# Mutating a minibinder against a CopG family ribbon-helix-helix protein

The target was a CopG family ribbon-helix-helix protein.

Target sequence: MPIVSLSFPDQMIKEMDQIQRSGGFAGRSELVRSAIRLLLEDSKEKNALSGHMNAIIVVTHDESNEAPITKLKHEFDDIVKTHIHNKISQSNCVELFLLEGDARKVGSMAHEFQKEDKLKSVKLVAID

Starting binder: SRLERLLAEAERRLPGEDFRPVAIQQDERGIAIVIFASPDGYVIVFFMSRKDRIYPAILRLRRRR

Here is the predicted structure of the unmutated complex.
């Protein structure tokens, strides 16, 4: 079994020692192995979720900046099942997209919204 | 109704009394959505799936002064 030396910030070492004791780990090496295993399982679960999914995207934007919304809605029309637009104050609009389809395409749509500089905030929520 | 259950649960889960509903909808698949907004610039969405699970999403409106 190879030995590997790692350096950590002082505050992270204190946090590691707290987690190691409260979580019942025998030592730092066992804690680190468990953390890596969890990250690998999380990565595997993300890959397994590349199939069919339901999600919502909620977007806020200035009333004058509807063009990016229209463009992206059209580009991803095949996964958009419901679209709700509401003016919520003098210059603020909320858009809600209920999506159903391929998980990669849902993720691409969310990514394209997040790249739009004219939007105020973007939130993606995966649902059953 | 499912929408009535969503509204009751959403009102219970709202983080403050200053939130007001701005949209309420149920689609043909039985999925229900309610959207609330506050004067402080928060939007909260409650979404009920066909399995009656409720998913909140909270956004902050960015405001320029």
């Amino acid at each position: 079994m190879p030995i590997v030396s790692l350096s950590f910030p002082d505050q992270m070492i204190k946090e590691m020692d707290q987690i190691q004791r409260s979580g019942g780990f025998a030592g730092r090496s066992e804690l680190v192995r468990s953390a890596i295993r969890l990250l690998l399982e999380d990565s595997k679960e993300k890959n397994a979720l590349s199939g069919h999914m339901n999600a919502i995207i909620v977007v806020t934007h200035d009333e004058s900046n509807e063009a990016p919304i229209t463009k992206l809605k059209h580009e991803f029309d095949d996964i958009v099942k419901t679209h709700i637009h509401n003016k919520i104050s003098q210059s603020n609009c909320v858009e809600l997209f209920l999506l159903e389809g391929d998980a990669r395409k849902v993720g691409s749509m969310a990514h394209e919204f997040q790249k739009e500089d004219k939007l105020k905030s973007v939130k993606l929520v995966a649902i059953d | 109704s499912r929408l009535e259950r969503l509204l009751a649960e959403a009102e219970r889960r709202l983080p403050g009394e200053d939130f007001r509903p701005v949209a309420i909808q149920q689609d043909e698949r039985g999925i229900a959505i309610v959207i609330f907004a506050s004067p402080d610039g928060y939007v909260i969405v409650f979404f009920m799936s066909r399995k009656d699970r409720i998913y909140p999403a909270i956004l902050r409106l960015r405001r320029r002064r």

All structures and binding outcomes here were computed, and none was checked by experiment.

## The binder's tail and sheet face

Round 1 changed binder Arg62 to Ala, and the result was a weaker predicted binder. The arginine, in the tail after strand 4, had only grazed target Lys120, yet the mutant could not be placed reliably on the target. So faint a contact did not explain the loss.

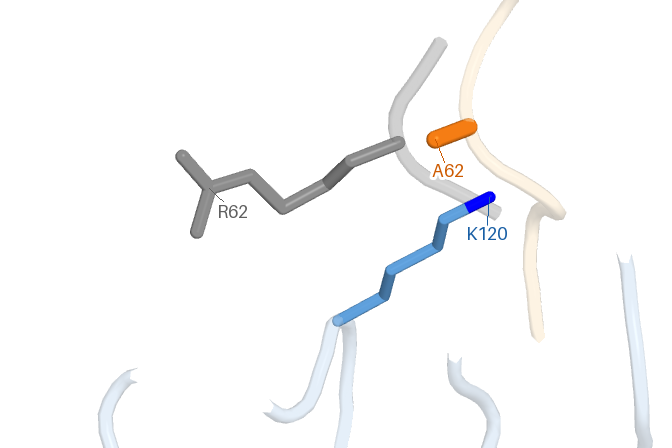
Arg62 to Ala near target Lys120, with the old side chain gray, the new one orange and the target blue. The close-ups each come from a single predicted structure, whose polar contacts are dashed; the text counts only contacts that most of the models share.

Applied to the parent sequence in round 2, Arg62 to Asp was about neutral for predicted binding and was not kept. Aspartate brushed target Lys120 just as arginine had. The position apparently needed no positive charge, though it may have preferred a polar side chain to alanine.

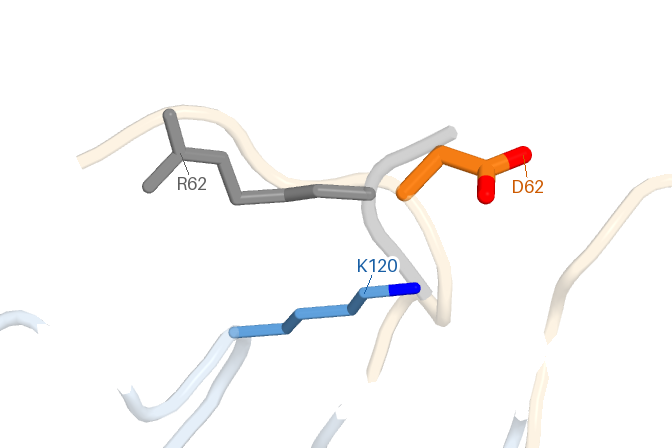
Arg62 to Asp beside target Lys120.

Round 3 combined Phe47 to Lys, Ala57 to Asp and Leu59 to Gln, which amounted to a large predicted setback. Binder Phe47, on strand 3, had rested against target Ile56, Leu98 and Ile127. On strand 4, Ala57 had skimmed target Lys123 and Val125, while Leu59 had covered target Val58, Thr60 and Ser121 through Lys123. No dependable binding arrangement remained, plausibly because polar groups are costly to bury against a largely nonpolar surface.

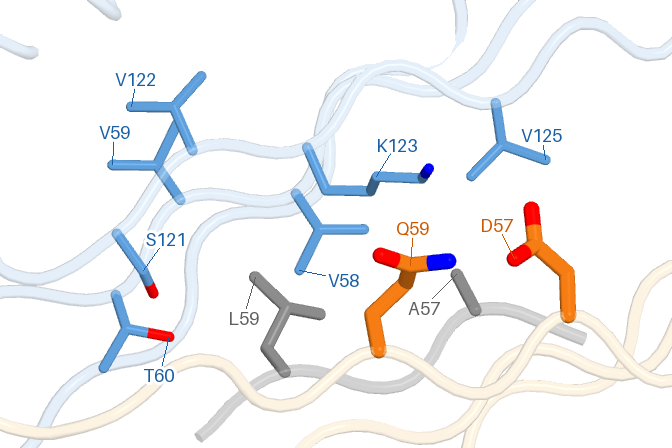
Leu59 to Gln and Ala57 to Asp, with target Val58 through Thr60, Ser121 through Lys123, and Val125.

With Ala37 to Tyr, Tyr55 to Leu and Ala57 to Asn present in round 4, the binder's hold was predicted to loosen greatly. Binder Tyr55, on strand 4, had lain on target Val125 and Ile127 and hydrogen-bonded to Asp128, which a leucine side chain cannot do. The two alanines had made only glancing contacts, Ala37 from strand 2 to target Ile88. The mutant's placement was uncertain, and no single mutation could be blamed.

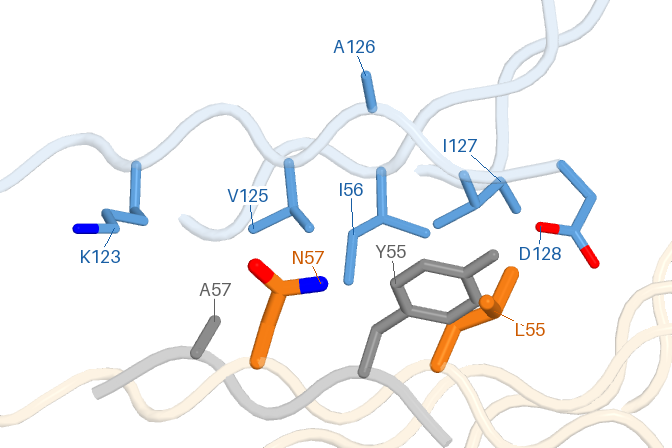
Tyr55 to Leu and Ala57 to Asn, overlaid on the parent's pose, with target Ile56, Lys123 and Val125 through Asp128.

## The charged loops and outer strands

Taken on its own in round 5, Arg29 to Asp appeared to favor predicted binding. This binder loop arginine had formed a salt bridge with target Glu100 but also pressed against the like-charged target Lys81. Aspartate made no persistent contact. Binder Ala23 and Ile35 gained packing on target Asn86, while some contacts with target Val58, Leu96 and Leu98 lapsed. Removing a positive charge beside the lysine may have outweighed these losses. The mutant became the parent sequence.

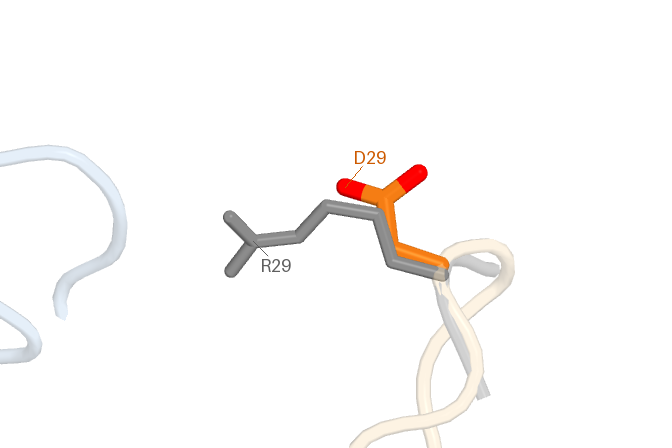
Arg29 to Asp, with the old binder overlaid on the new pose and no target residue near enough to draw.

Round 6 changed Asp29 back to Arg and Arg63 to Glu, and the binder ended up weaker in the prediction. It shifted on the target, and its Arg29 returned to target Lys81 and Glu100. In the tail, Arg63 had brushed target Asp117 and Lys120, whereas glutamate brushed only the lysine. Undoing the previous gain was the likeliest cause, although the mutations were not separated.

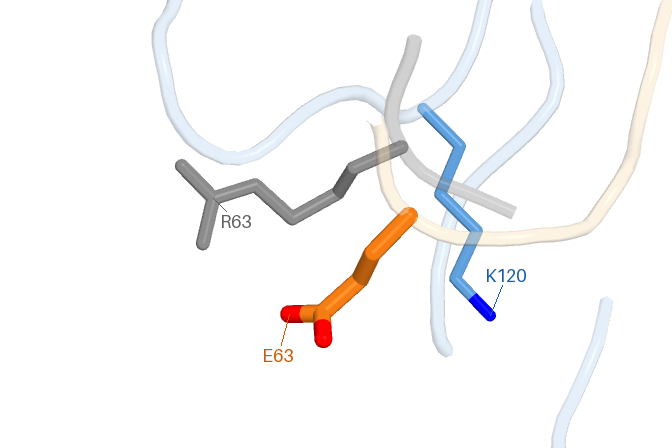
Arg63 to Glu near target Lys120, with the old binder overlaid on the new pose.

Applied to the parent sequence in round 7, Arg60 to Leu disfavored predicted binding. The backbone hydrogen bond from this strand 4 position moved from target Thr60 to Ser121. Beside it, binder Leu59 lost contact with target Val59, and binder Leu61 lost a backbone hydrogen bond to target Lys120. The new side chain may have acted indirectly, by changing how the strand lay.

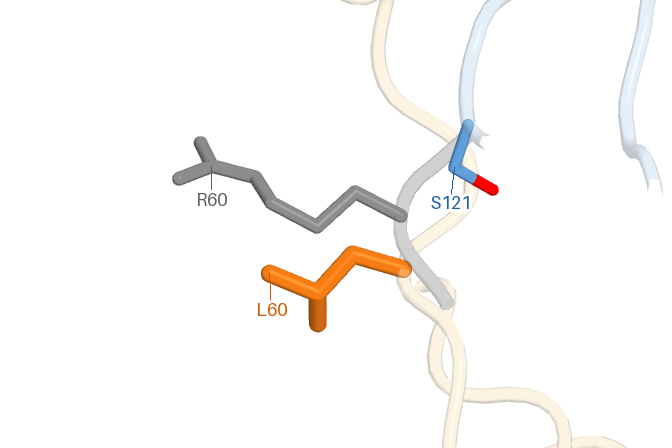
Arg60 to Leu beside target Ser121.

The verdict on round 8, Arg50 to Trp, was a large predicted setback. Arginine, in the loop after strand 3, had scarcely reached target Leu98, and with tryptophan no convincing complex emerged. The bulky ring may have fitted the loop poorly, but the old contact offered little explanation.

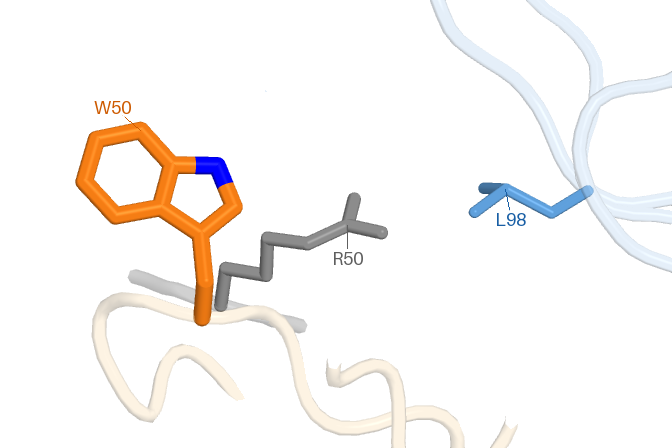
Arg50 to Trp, overlaid on the parent's pose, near target Leu98.

With Gln25 to His and Arg63 to Glu in place in round 9, the binder's hold was predicted to tighten. On strand 1, histidine kept glutamine's packing on target Ile84 and hydrogen bond to Asn86, and also packed against that asparagine, as suits a flat, polar ring. Binder Glu63 settled against the oppositely charged target Lys120, which arginine had only grazed. Elsewhere, binder Ile33 and Phe47 regained target Leu96 and Leu98, respectively. Either mutation or both could have helped, and both were carried forward.

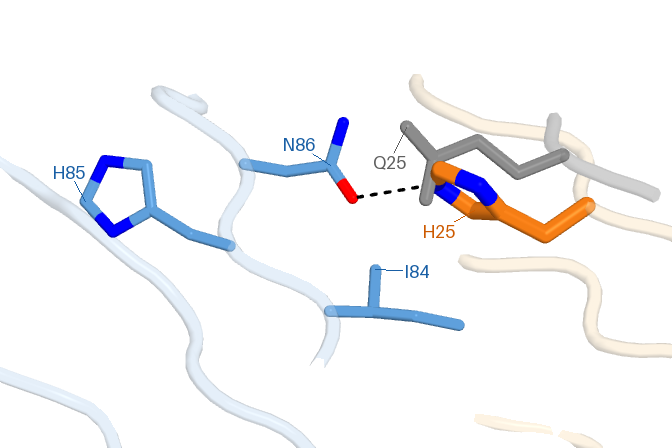
Gln25 to His with target Ile84, His85 and Asn86.

## The hydrophobic center of the sheet

Taken together in round 10, Phe47 to Ser, Pro56 to Met and Glu63 to Asp appeared strongly to disfavor predicted binding. Serine hardly reached target Ile56 and Ile127 and missed Leu98, all of which phenylalanine had covered. Methionine lost proline's faint contact with target Val125, and the shorter acid merely brushed target Lys120. Uncovering the nonpolar patch was a plausible cause, though it was not isolated.

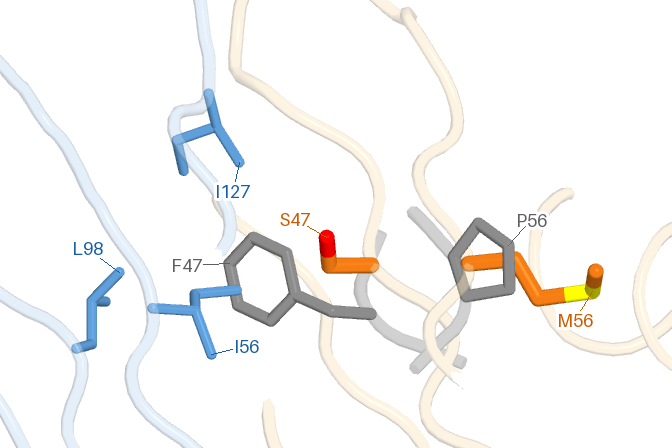
Phe47 to Ser and Pro56 to Met, with target Ile56, Leu98 and Ile127.

Round 11 changed Ser49 to Tyr and Leu59 to Thr, leaving a much weaker predicted binder. On strand 3, tyrosine traded serine's hydrogen bond to target Asp128 for packing on target Leu98 and Ile127. Threonine offered a hydrogen bond to target Ser121 in place of leucine's broad contact across two target strands. The new interactions apparently could not repay the loss of the old ones.

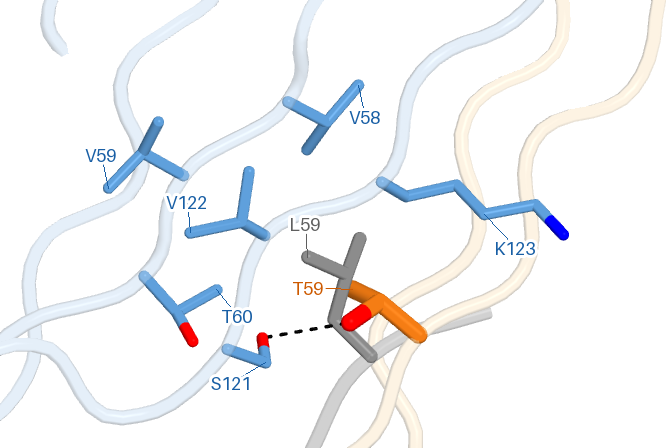
Leu59 to Thr with target Val58 through Thr60 and Ser121 through Lys123.

Applied to the parent sequence in round 12, Phe47 to Val favored predicted binding and was retained. Valine kept target Ile56 but gave up Leu98 and Ile127. Across the sheet, binder Val22 gained a backbone hydrogen bond to target Asn86, binder His25 traded its bond to that asparagine for packing on target Thr82, and binder Asp29 formed a salt bridge with target Lys81. A smaller side chain, still nonpolar and well suited to a strand, may have let the sheet settle more favorably.

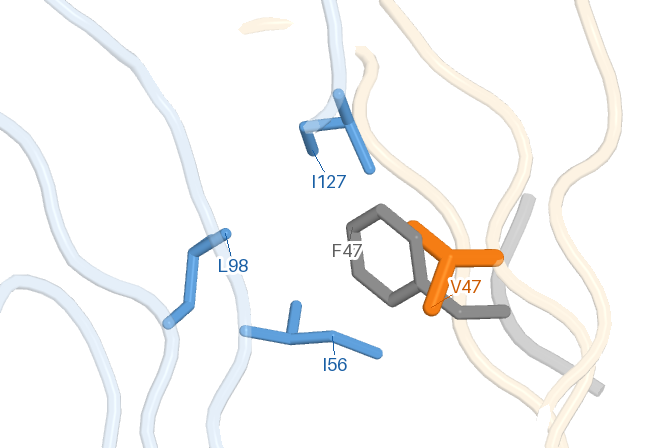
Phe47 to Val with target Ile56, Leu98 and Ile127.

In sum, round 13, with Val22 to Ala, Val45 to Leu and Pro56 to Val, was a predicted setback. Binder position 22 kept its backbone bond to target Asn86. On strand 3, Leu45 still met target Val58 but lost Leu96, and binder Val56 lacked proline's light touch on target Val125. Binder Ile33 also moved from target Ile84 to Ile56, suggesting that the mutations together disturbed the central packing.

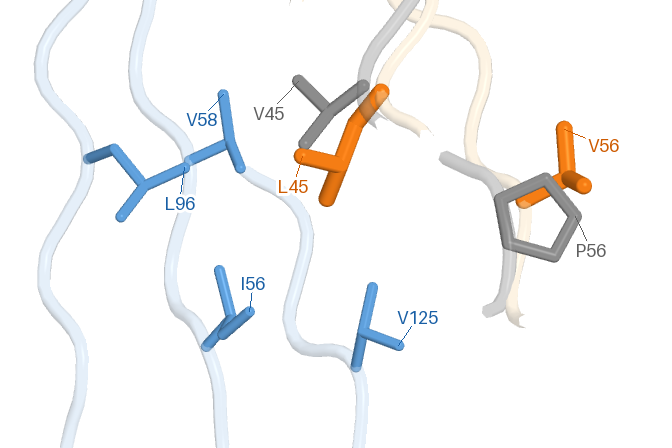
Val45 to Leu and Pro56 to Val, with target Ile56, Val58, Leu96 and Val125.

Once Glu28 to Pro, Tyr55 to Glu and Arg60 to Leu were introduced in round 14, the predicted hold loosened sharply, and the binder had no reliable placement. Its loop residue Glu28 had made no lasting contact, whereas its Arg60 backbone had bonded to target Thr60 and Ser121. Replacing Tyr55 removed a ring from target Val125 and Ile127 and would have put an acid near target Asp128. That probably added to the penalty already seen for Leu60.

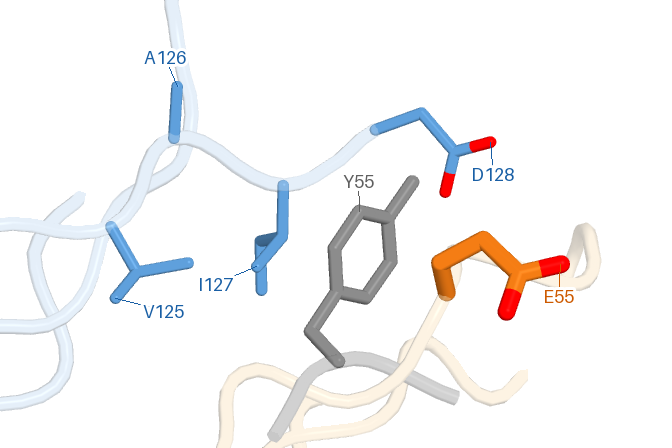
Tyr55 to Glu, overlaid on the parent's pose, with target Val125 through Asp128.

Taken on its own in round 15, Ile33 to Val appeared strongly to disfavor predicted binding. Both residues packed from strand 2 against target Ile84 and Leu96, so the contacts did not account for the drop. Valine is one carbon smaller and may have filled the space less completely.

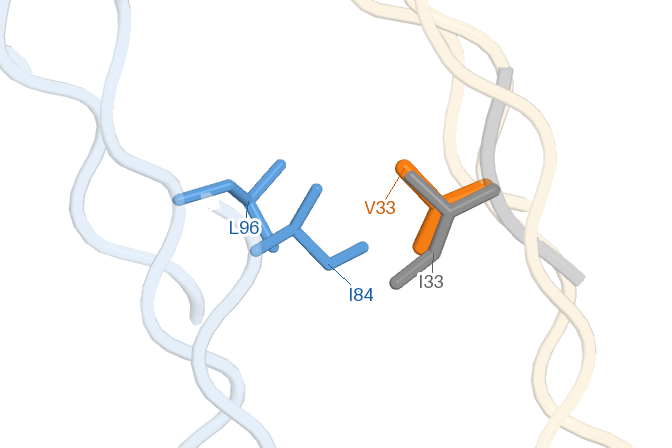
Ile33 to Val with target Ile84 and Leu96.

## Strand 4 and the target's C-terminal strand

Round 16 changed only Tyr55 to Leu, and the binder ended up far weaker in the prediction. Leucine kept target Val125 but lost the packing on target Ile127 and the hydrogen bonds to the backbone and side chain of target Asp128. This isolated a mutation from round 4 and suggested that the site needed tyrosine's pairing of a broad ring with hydrogen bonding.

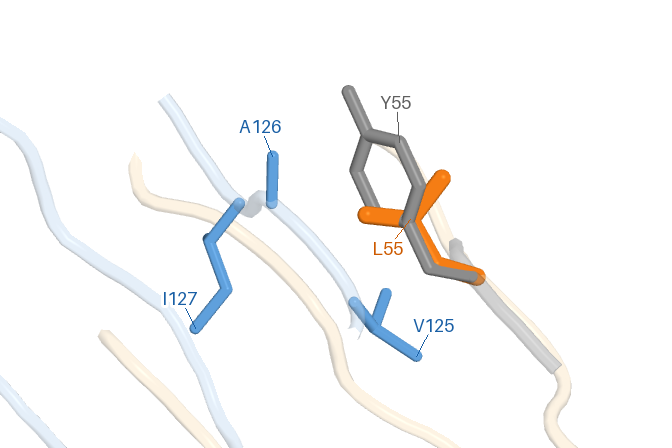
Tyr55 to Leu with target Val125, Ala126 and Ile127, the old binder overlaid on the new pose.

Applied to the parent sequence in round 17, Ala57 to Pro heavily disfavored predicted binding. Alanine had only skimmed target Val125, and proline made no stable contact, while nearby binder Leu59 lost target Ser121 and Val122. Proline lacks a backbone amide hydrogen and restricts the chain, so it probably distorted strand 4.

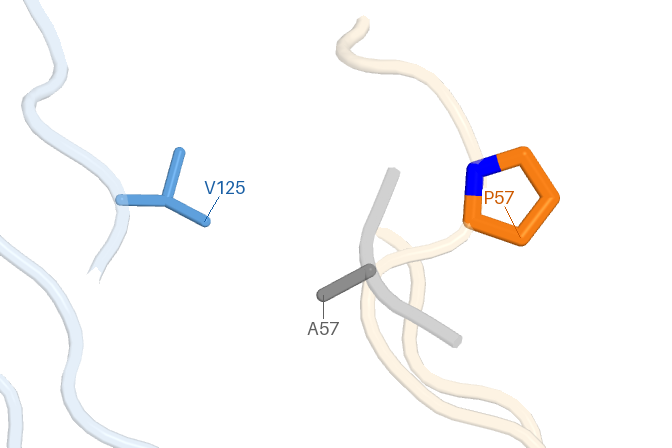
Ala57 to Pro near target Val125.

Round 18 combined Ile58 to Thr, Arg60 to Gln and Arg62 to Glu, which added up to a predicted improvement. Binder Thr58 made a backbone hydrogen bond to target Lys123, which isoleucine had only grazed. Glutamine lost arginine's backbone bonds to target Thr60 and Ser121, and binder position 62 stayed in faint contact with target Lys120. The new bond or the reduced positive charge near these lysines may have helped, but no mutation could be credited alone. All three were kept.

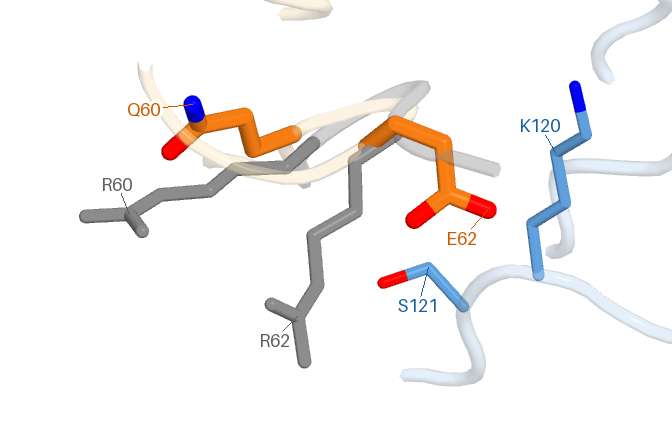
Arg60 to Gln and Arg62 to Glu, with target Lys120 and Ser121.

## The whole interface

The round 18 design was the best overall, with a confidently modelled interface and far better predicted binding than the start. It carried Gln25 to His, Arg29 to Asp, Phe47 to Val, Ile58 to Thr, Arg60 to Gln, Arg62 to Glu and Arg63 to Glu.

Final binder: SRLERLLAEAERRLPGEDFRPVAIHQDEDGIAIVIFASPDGYVIVFVMSRKDRIYPATLQLEERR

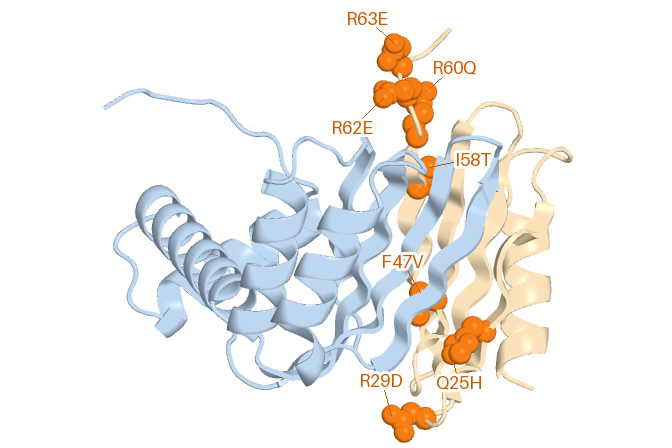
The final complex, with the target pale blue, the binder pale orange and side chains that differ from the start as orange spheres.

The predictions favored a closely fitted nonpolar sheet at the center. Binder position 33 did much better with isoleucine than valine against target Ile84 and Leu96, yet binder position 47 did better with valine than phenylalanine against target Ile56. Binder Tyr55 suited target Val125, Ile127 and Asp128. Binder Val45 and Leu59 met target Val58, and designs replacing them fared worse, though always with other mutations present.

At the edges, the favored design made backbone hydrogen bonds from binder positions 22 and 58 to target Asn86 and Lys123, and laid its His25 on target Thr82 and Ile84. The predictions also favored less positive charge near the target's lysines, most clearly with binder Asp29 near target Lys81, and more tentatively with an acidic tail near target Lys120.

On the binder, they argued against leucine at 55 or 60, proline at 57, tryptophan at 50, alanine at 62 and, from combined mutations only, polar side chains at 47 and 59.